Review of a minibinder against a Parcubacteria carbonic anhydrase

The target is a carbonic anhydrase from the Parcubacteria group, possibly a single domain of the full protein. The site combines a stretch of aromatic and small residues with a neighbouring helix rich in polar and charged side chains.

Target sequence: MEQHTCKALVLHCIDFRFRKSLAEFLEGKFGDSYDLVSVAGGVKSLVSAIEDNNFILEQIRISNKLHKPEVFILIQHEDCGAYGGSVAFGDFSTEQEAQNQELEKAEAFLKKEFSQPVEKYLAKLSGETIAL

Starting minibinder, 74 residues: QQQQHLSPKEQKKLEKQFKKILKKAEKKFKGNPSPPDVFMLAQKNGLNQKNAQQLVKQFVKANAAKRKAAKAQQ

Predicted structure:
């Protein structure tokens, strides 16, 4: 008996400036077939976790158990307040590389427990979403 | 730009501050500081925004080099 499964579990930031562009990006890839975990700082919530009792990790576990997503989608964004905004980096090249490093840490962390492939993205204020 | 106008002595002092701040970050975050941790710690330790940005740039670049080296050994 097929109950309800989805194609993806998505983790991104709450920043409203990216809501429309990310929704369009995700709808294009998966339609409505994705779970969404939206939290301030996106993957910062995973890579700054101190203990195994990470609340965001538990949401991912629930999605995995109940909906069996086929892929994990990790999206960071330009000018993230949890990272001090773009000003913390001085230029976009540094900001992109820093967010890529955060995404790689999150990917490595998830791969310890989950077998799904992980896709990594950076959303720009322009509305473009860059695969990393 | 501040580091472009620094004397050799002033540049050496700044690099010494960078090393101290990175060491503090490593200790405070148990070997896993993130770029925002470094930026915030730099400002807390008296670096102006421009120098804190420069430190973050050096930190990000160093991590990229470590990642590249690690993948080459894979």
């Amino acid at each position: 008996m097929e109950q309800h499964t989805c194609k993806a579990l998505v983790l991104h930031c709450i920043d409203f400036r990216f809501r429309k562009s990310l929704a369009e990006f995700l709808e294009g890839k998966f339609g409505d077939s994705y779970d969404l975990v939206s939290v301030a700082g996106g993957v910062k919530s995973l890579v700054s976790a101190i203990e195994d009792n990470n609340f965001i990790l538990e949401q991912i576990r629930i999605s995995n158990k109940l909906h069996k997503p086929e892929v994990f989608i990790l999206i960071q964004h330009e000018d993230c307040g949890a990272y001090g905004g773009s000003v913390a980096f001085g230029d976009f090249s540094t900001e992109q590389e820093a967010q890529n490093q955060e995404l790689e840490k999150a990917e490595a962390f998830l791969k310890k427990e989950f077998s799904q492939p992980v896709e990594k993205y950076l959303a720009k204020l322009s509305g473009e979403t860059i695969a990393l | 730009q501040q580091q472009q106008h620094l004397s050799p002595k002033e540049q050496k002092k700044l690099e010494k501050q960078f090393k101290k701040i990175l060491k503090k970050a490593e200790k405070k975050f148990k070997g896993n500081p993130s770029p925002p941790d470094v930026f915030m710690l730099a400002q807390k330790n008296g670096l102006n925004q421009k120098n804190a940005q420069q430190l973050v740039k050096q930190f990000v670049k160093a991590n990229a080099a470590k990642r590249k080296a690690a993948k080459a050994q894979q």

At the start, the binder's second helix lies against target Y83, A88 and F89, and the loop before it hydrogen-bonds to target K105. The third helix runs from target V87 to E104. All structures and binding outcomes here are computational estimates, and none has been measured.

Trial 1. Q49→L and K57→T alter the binder's third helix, where Q49 touches target V87, and K57 meets target T94 and forms a salt bridge with D91. Predicted affinity is about the same, and neither mutation is kept. L49 still meets target V87, while T57 only grazes F89 and T94. The salt bridge seems dispensable, unless the leucine offsets its loss.

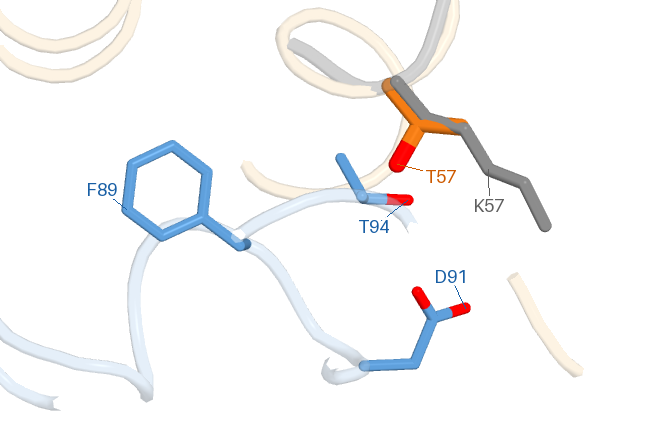
K57→T beside target F89, D91 and T94, with the old side chain gray, the new one orange and target residues blue. Throughout, dashed lines are the polar contacts of just the one model drawn; the text counts only contacts that most of the models share.

Trial 2. Q49→I replaces the contact with target V87, and R67→K replaces the salt-bridge partner of target E104. The pair performs like the start in silico and is dropped. Lysine preserves the bridge, as its charge would suggest. I49 makes no lasting contact, and binder A64 leaves target E97, with little apparent cost.

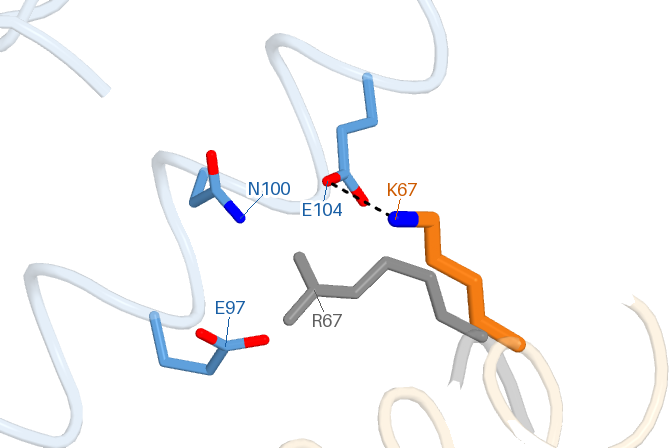
R67→K with target E97, N100 and E104.

Trial 3. F29→Y adds a hydroxyl to a first-helix ring that has no stable contact with the target. Predicted affinity holds level, so F29 stays. The tyrosine finds no steady partner either, which probably explains the result.

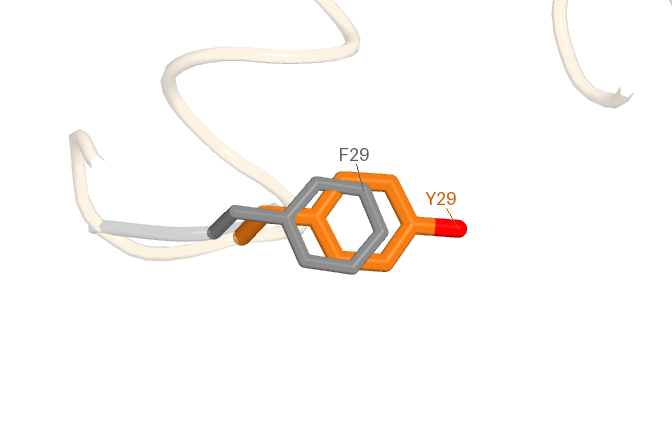
F29→Y, with no target residue near enough to draw.

Trial 4. P35→L changes a second-helix residue resting on target F89, and A64→R enlarges one touching target E97. The variant underperforms in silico and is discarded. L35 meets target A98 instead of F89, R64 stays on E97, and binder P36 gains target K44. Losing proline's rigidity or its aromatic neighbour may matter, but either mutation could be responsible.

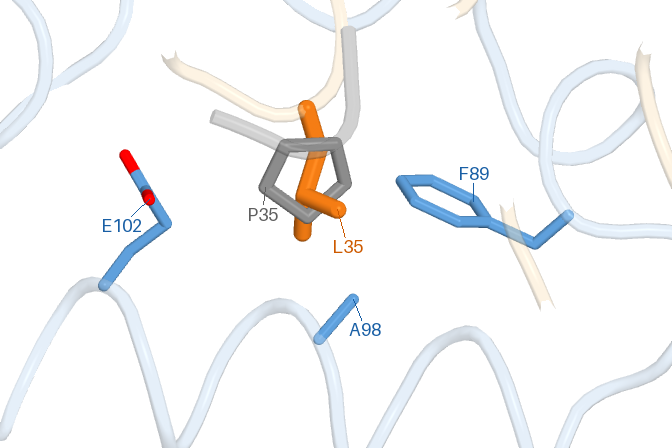
P35→L among target F89, A98 and E102.

Trial 5. S34→H puts a ring on a loop residue that only brushes target E102. By the model, binding is about as likely as before, and serine stays. Histidine reaches target V47 and hydrogen-bonds to E102, so added contacts here do not necessarily bring a gain.

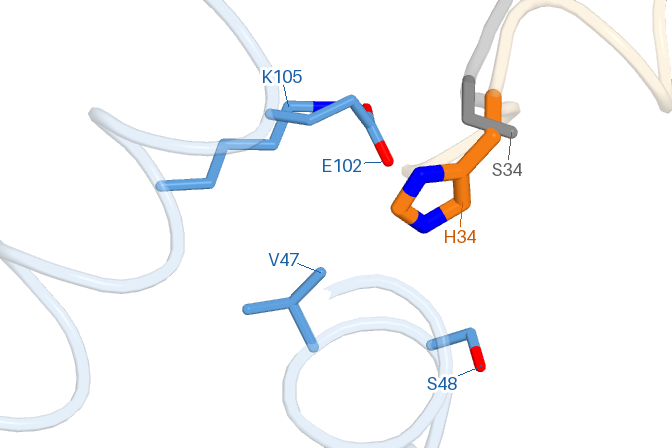
S34→H near target V47, S48, E102 and K105.

Trial 6. P35→W swaps the proline on target F89 for the largest side chain. Predicted affinity falls, and proline is retained. Tryptophan touches target Y83, F89, A98 and E102 and hydrogen-bonds to the A98 backbone. Binder F29 gains target I50 while binder Q53 loses target G90, suggesting that the bulky ring shifts how the binder sits.

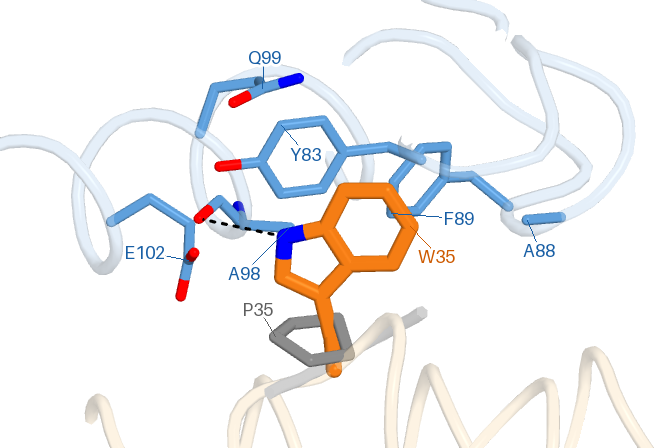
P35→W among target Y83, F89, A98 and E102.

Trial 7. P36→Y replaces the next proline, which leans on target Y83. Predicted affinity rises, and this becomes the best design so far. Tyrosine keeps target Y83 and extends to G84. Glycine leaves its backbone accessible, so a broad ring plausibly covers this loop better than proline does.

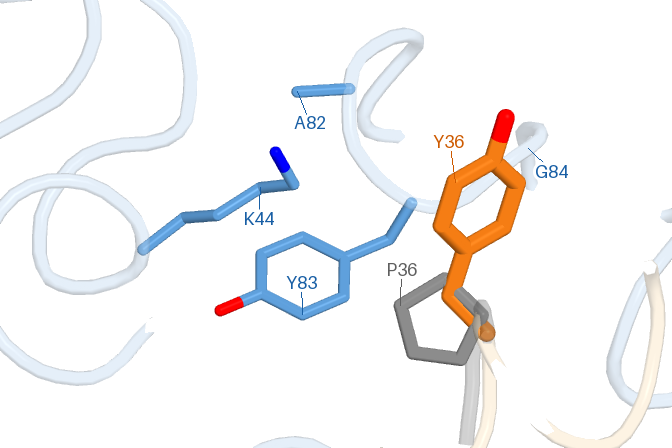
P36→Y with target K44, A82, Y83 and G84.

Trial 8. N63→Q lengthens a third-helix amide that hydrogen-bonds to target Q101. The mutation is expected neither to help nor to hurt and is left out. Glutamine merely skims Q101, which suggests that the original bond contributes little.

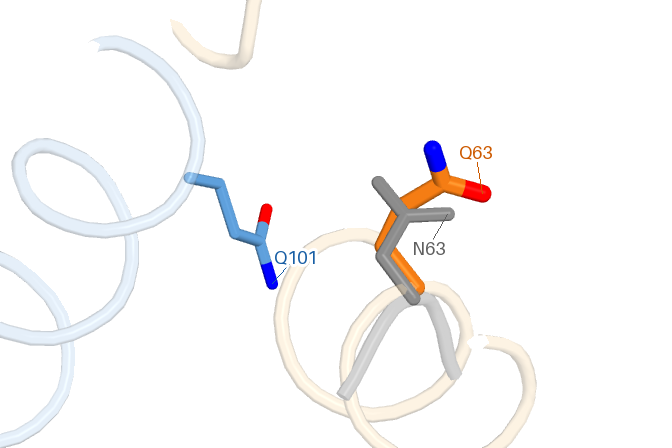
N63→Q beside target Q101.

Trial 9. P33→D places an acid at a loop position whose backbone hydrogen-bonds to target K105. The model makes this variant less likely to bind, so P33 remains. The backbone bond survives, but no salt bridge appears, and binder N32 loses its own bond to K105. Proline may hold the loop in a shape that positions N32.

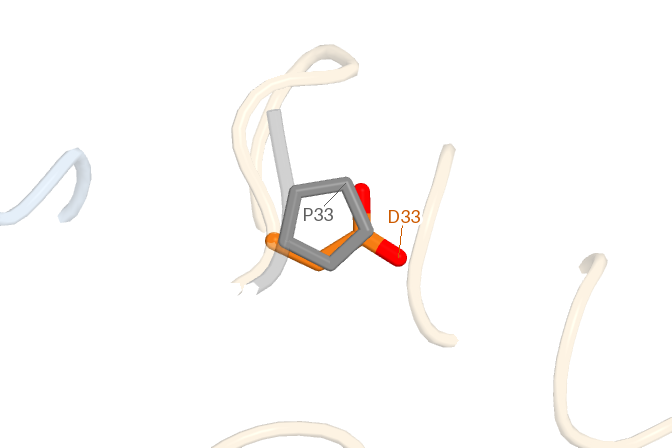
P33→D, with no target residue within drawing range.

Trial 10. Q53→R and V60→L both fall in the third helix. Q53 hydrogen-bonds to the target V87 backbone and touches G90, while V60 sits against target T94, E97 and A98, its backbone bonded to Q101. Predicted affinity hardly moves, and the pair is not adopted. Both hydrogen bonds persist. R53 adds contact with target V87 and F89, and L60 trades T94 and E97 for Q101. Both mutations may be tolerated, or their effects may cancel.

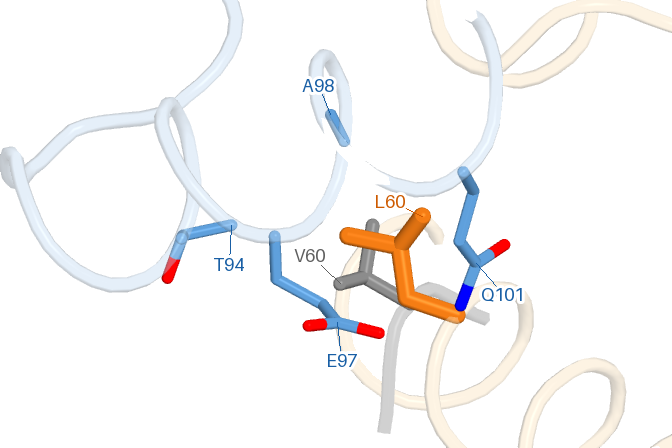
V60→L against target T94, E97, A98 and Q101.

Trial 11. Y36→N removes the ring over target Y83 and G84, and V56→Y enlarges a third-helix residue lightly touching target A88 and F89. Predicted affinity falls sharply, and both are rejected. The variant cannot be placed reliably on the target, so its contacts are unknown. Lost loop coverage and crowding near target F89 are both plausible causes.

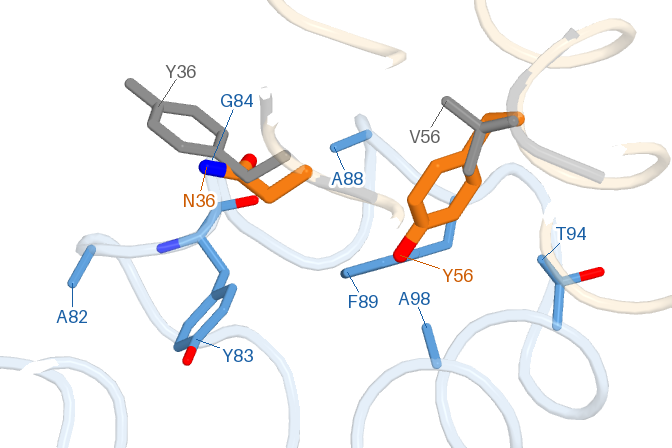
Y36→N and V56→Y, overlaid on the earlier design's pose, with target Y83, G84, A88 and F89.

Trial 12. F29→Y is paired with P35→H. In the best design so far, F29 touches target A49 and I50, and P35 touches target F89, A98 and E102. The pair outperforms that design in silico, and both are carried forward. Y29 keeps the same partners, while H35 fits among target Y83, F89 and A98 and hydrogen-bonds to the Y83 backbone. Binder S34 gains target Y83, binder Y36 gains target A82, and binder Q53 moves from target G90 to F89. The histidine's bond is an attractive explanation, but Y29 may also contribute now that this position meets the target.

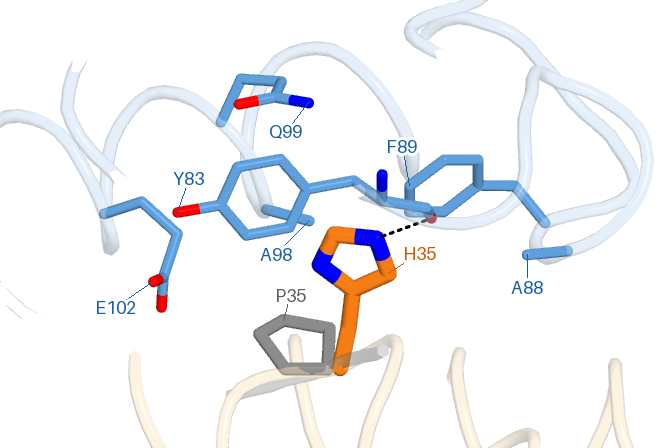
P35→H among target Y83, F89, A98 and E102.

Trial 13. K30→A trims a loop residue that grazes target A49, and H35→R replaces the ring bonded to the target Y83 backbone. By the model, the variant is far less likely to bind, and it is dropped. No dependable bound arrangement emerges. Long, charged arginine may fit poorly between target Y83 and F89, though its effect cannot be separated from the alanine's.

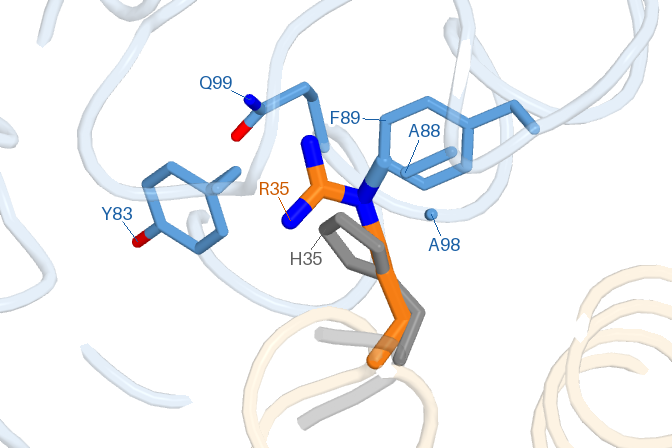
H35→R with target Y83, A88, F89 and A98.

Trial 14. H35→Y enlarges the ring among target Y83, F89 and A98, while R67→K again changes the partner of target E104. Together they are expected to hurt binding and are set aside. K67 keeps the salt bridge. Y35 adds target E102 but hydrogen-bonds to Q101 instead of Y83, and binder Y29, S34 and Y36 lose target A49, Y83 and A82, respectively. The larger ring may push its neighbours away from the target's loops.

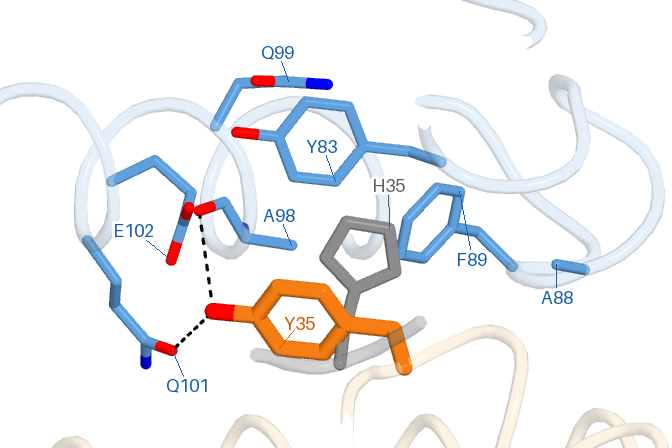
H35→Y among target Y83, F89, A98, Q101 and E102.

Trial 15. K30→L changes the lysine at the edge of target A49, and Y36→L replaces the ring spanning target A82, Y83 and G84. Predicted affinity falls, and neither is kept. L30 finds no steady partner, and L36 misses target A82. Binder Y29 also leaves target A49 and I50, and binder N32 loses its bond to target K105. Leucine may cover too little of the target loop, or the mutation at 30 may disturb the binder's own loop.

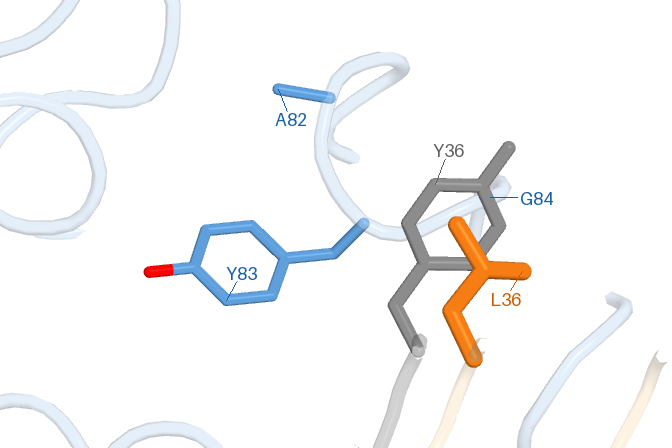
Y36→L over target A82, Y83 and G84.

Trial 16. S34→N alters the loop residue touching target Y83, alongside R67→K at the salt bridge to target E104. The variant outperforms the best design so far in silico and takes its place. Both positions keep their partners. Binder Q53 regains target G90, while binder P33 loses its bond to target K105 and binder A64 leaves target E97. These contacts do not explain the gain, and neither mutation is tested alone.

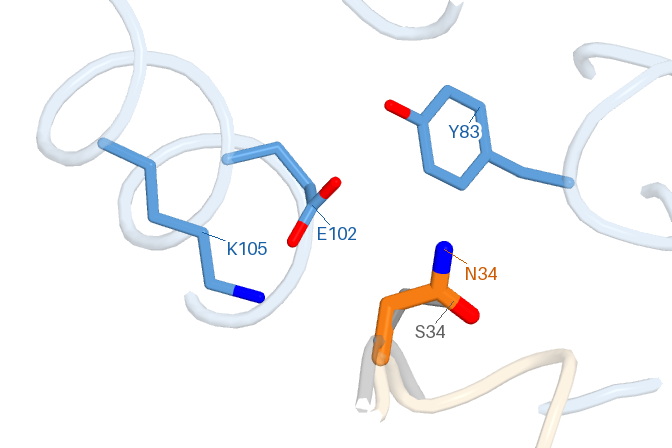
S34→N near target Y83, E102 and K105.

Trial 17. H35→M exchanges the ring bonded to the target Y83 backbone for a flexible, nonpolar chain. Predicted affinity falls, so histidine stays. Methionine touches target Y83, A88, F89 and A98 but makes no hydrogen bond. Binder Y36 loses target A82, and binder Q53 and V56 lose target F89. Filling this space appears insufficient without histidine's shape and polar anchor.

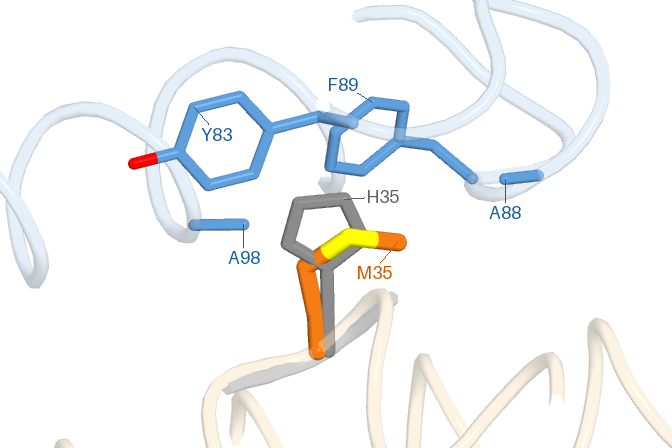
H35→M among target Y83, A88, F89 and A98.

Trial 18. V56→S makes the residue against target F89 smaller and polar. It underperforms by a wide margin in silico, and valine is retained. Serine only brushes target A88, and binder Q53 loses target F89 and G90. Binder P33 regains its bond to target K105 and binder N34 reaches target E102, without making up the loss. Valine probably provides a nonpolar contact that seats the third helix, which serine may also destabilize.

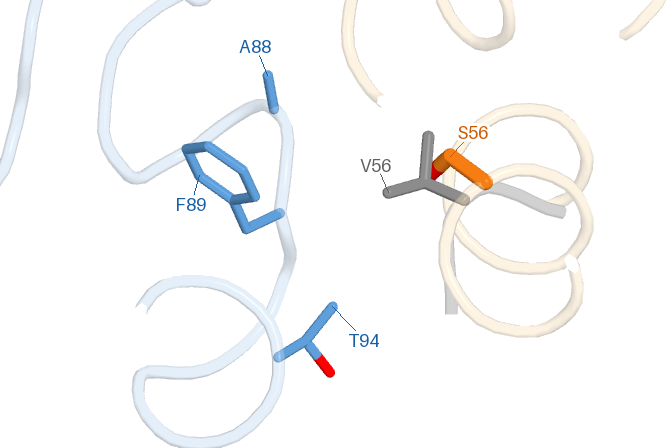
V56→S beside target A88, F89 and T94.

The best design overall comes from trial 16 and carries F29→Y, S34→N, P35→H, P36→Y and R67→K. Its predicted affinity is far above that of the start, and its interface is modelled with confidence.

Final sequence: QQQQHLSPKEQKKLEKQFKKILKKAEKKYKGNPNHYDVFMLAQKNGLNQKNAQQLVKQFVKANAAKKKAAKAQQ

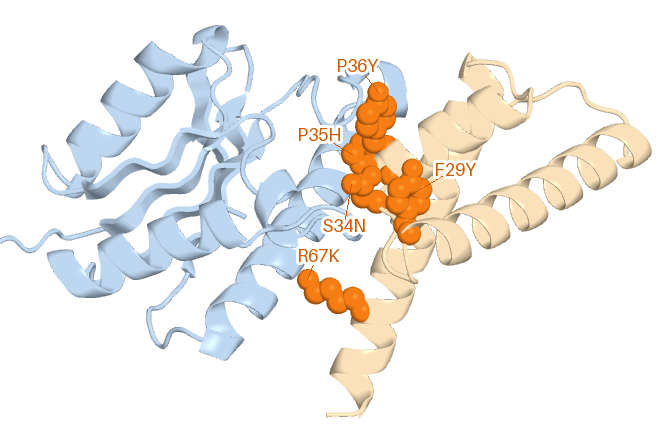
The final complex, with the target pale blue, the binder pale orange and side chains that differ from the start as orange spheres.

The predictions favor a binder centred on target Y83 and F89. At binder position 35 they prefer histidine, a compact ring and the only residue tried there that is seen to bond to the Y83 backbone. They favor tyrosine at 36 to cover target A82 through G84, a small nonpolar valine at 56 against target F89, and proline at 33 in the loop. Around this core, binder Y29 meets target I50, N34 meets target Y83, V60 lies on the target helix, and a positive charge at 67 pairs with target E104, although their separate contributions are unresolved. Binder positions 49, 53, 57, 60 and 63 appear tolerant of the substitutions tried.

The predictions disfavor tryptophan or methionine at 35, aspartate at 33 and especially serine at 56. Leucine, arginine or tyrosine at 35, asparagine or leucine at 36, and tyrosine at 56 are also suspect, though each is tested only alongside another mutation. At this site, a side chain that fits and preserves its neighbours' contacts is expected to serve better than one that simply touches more of the target.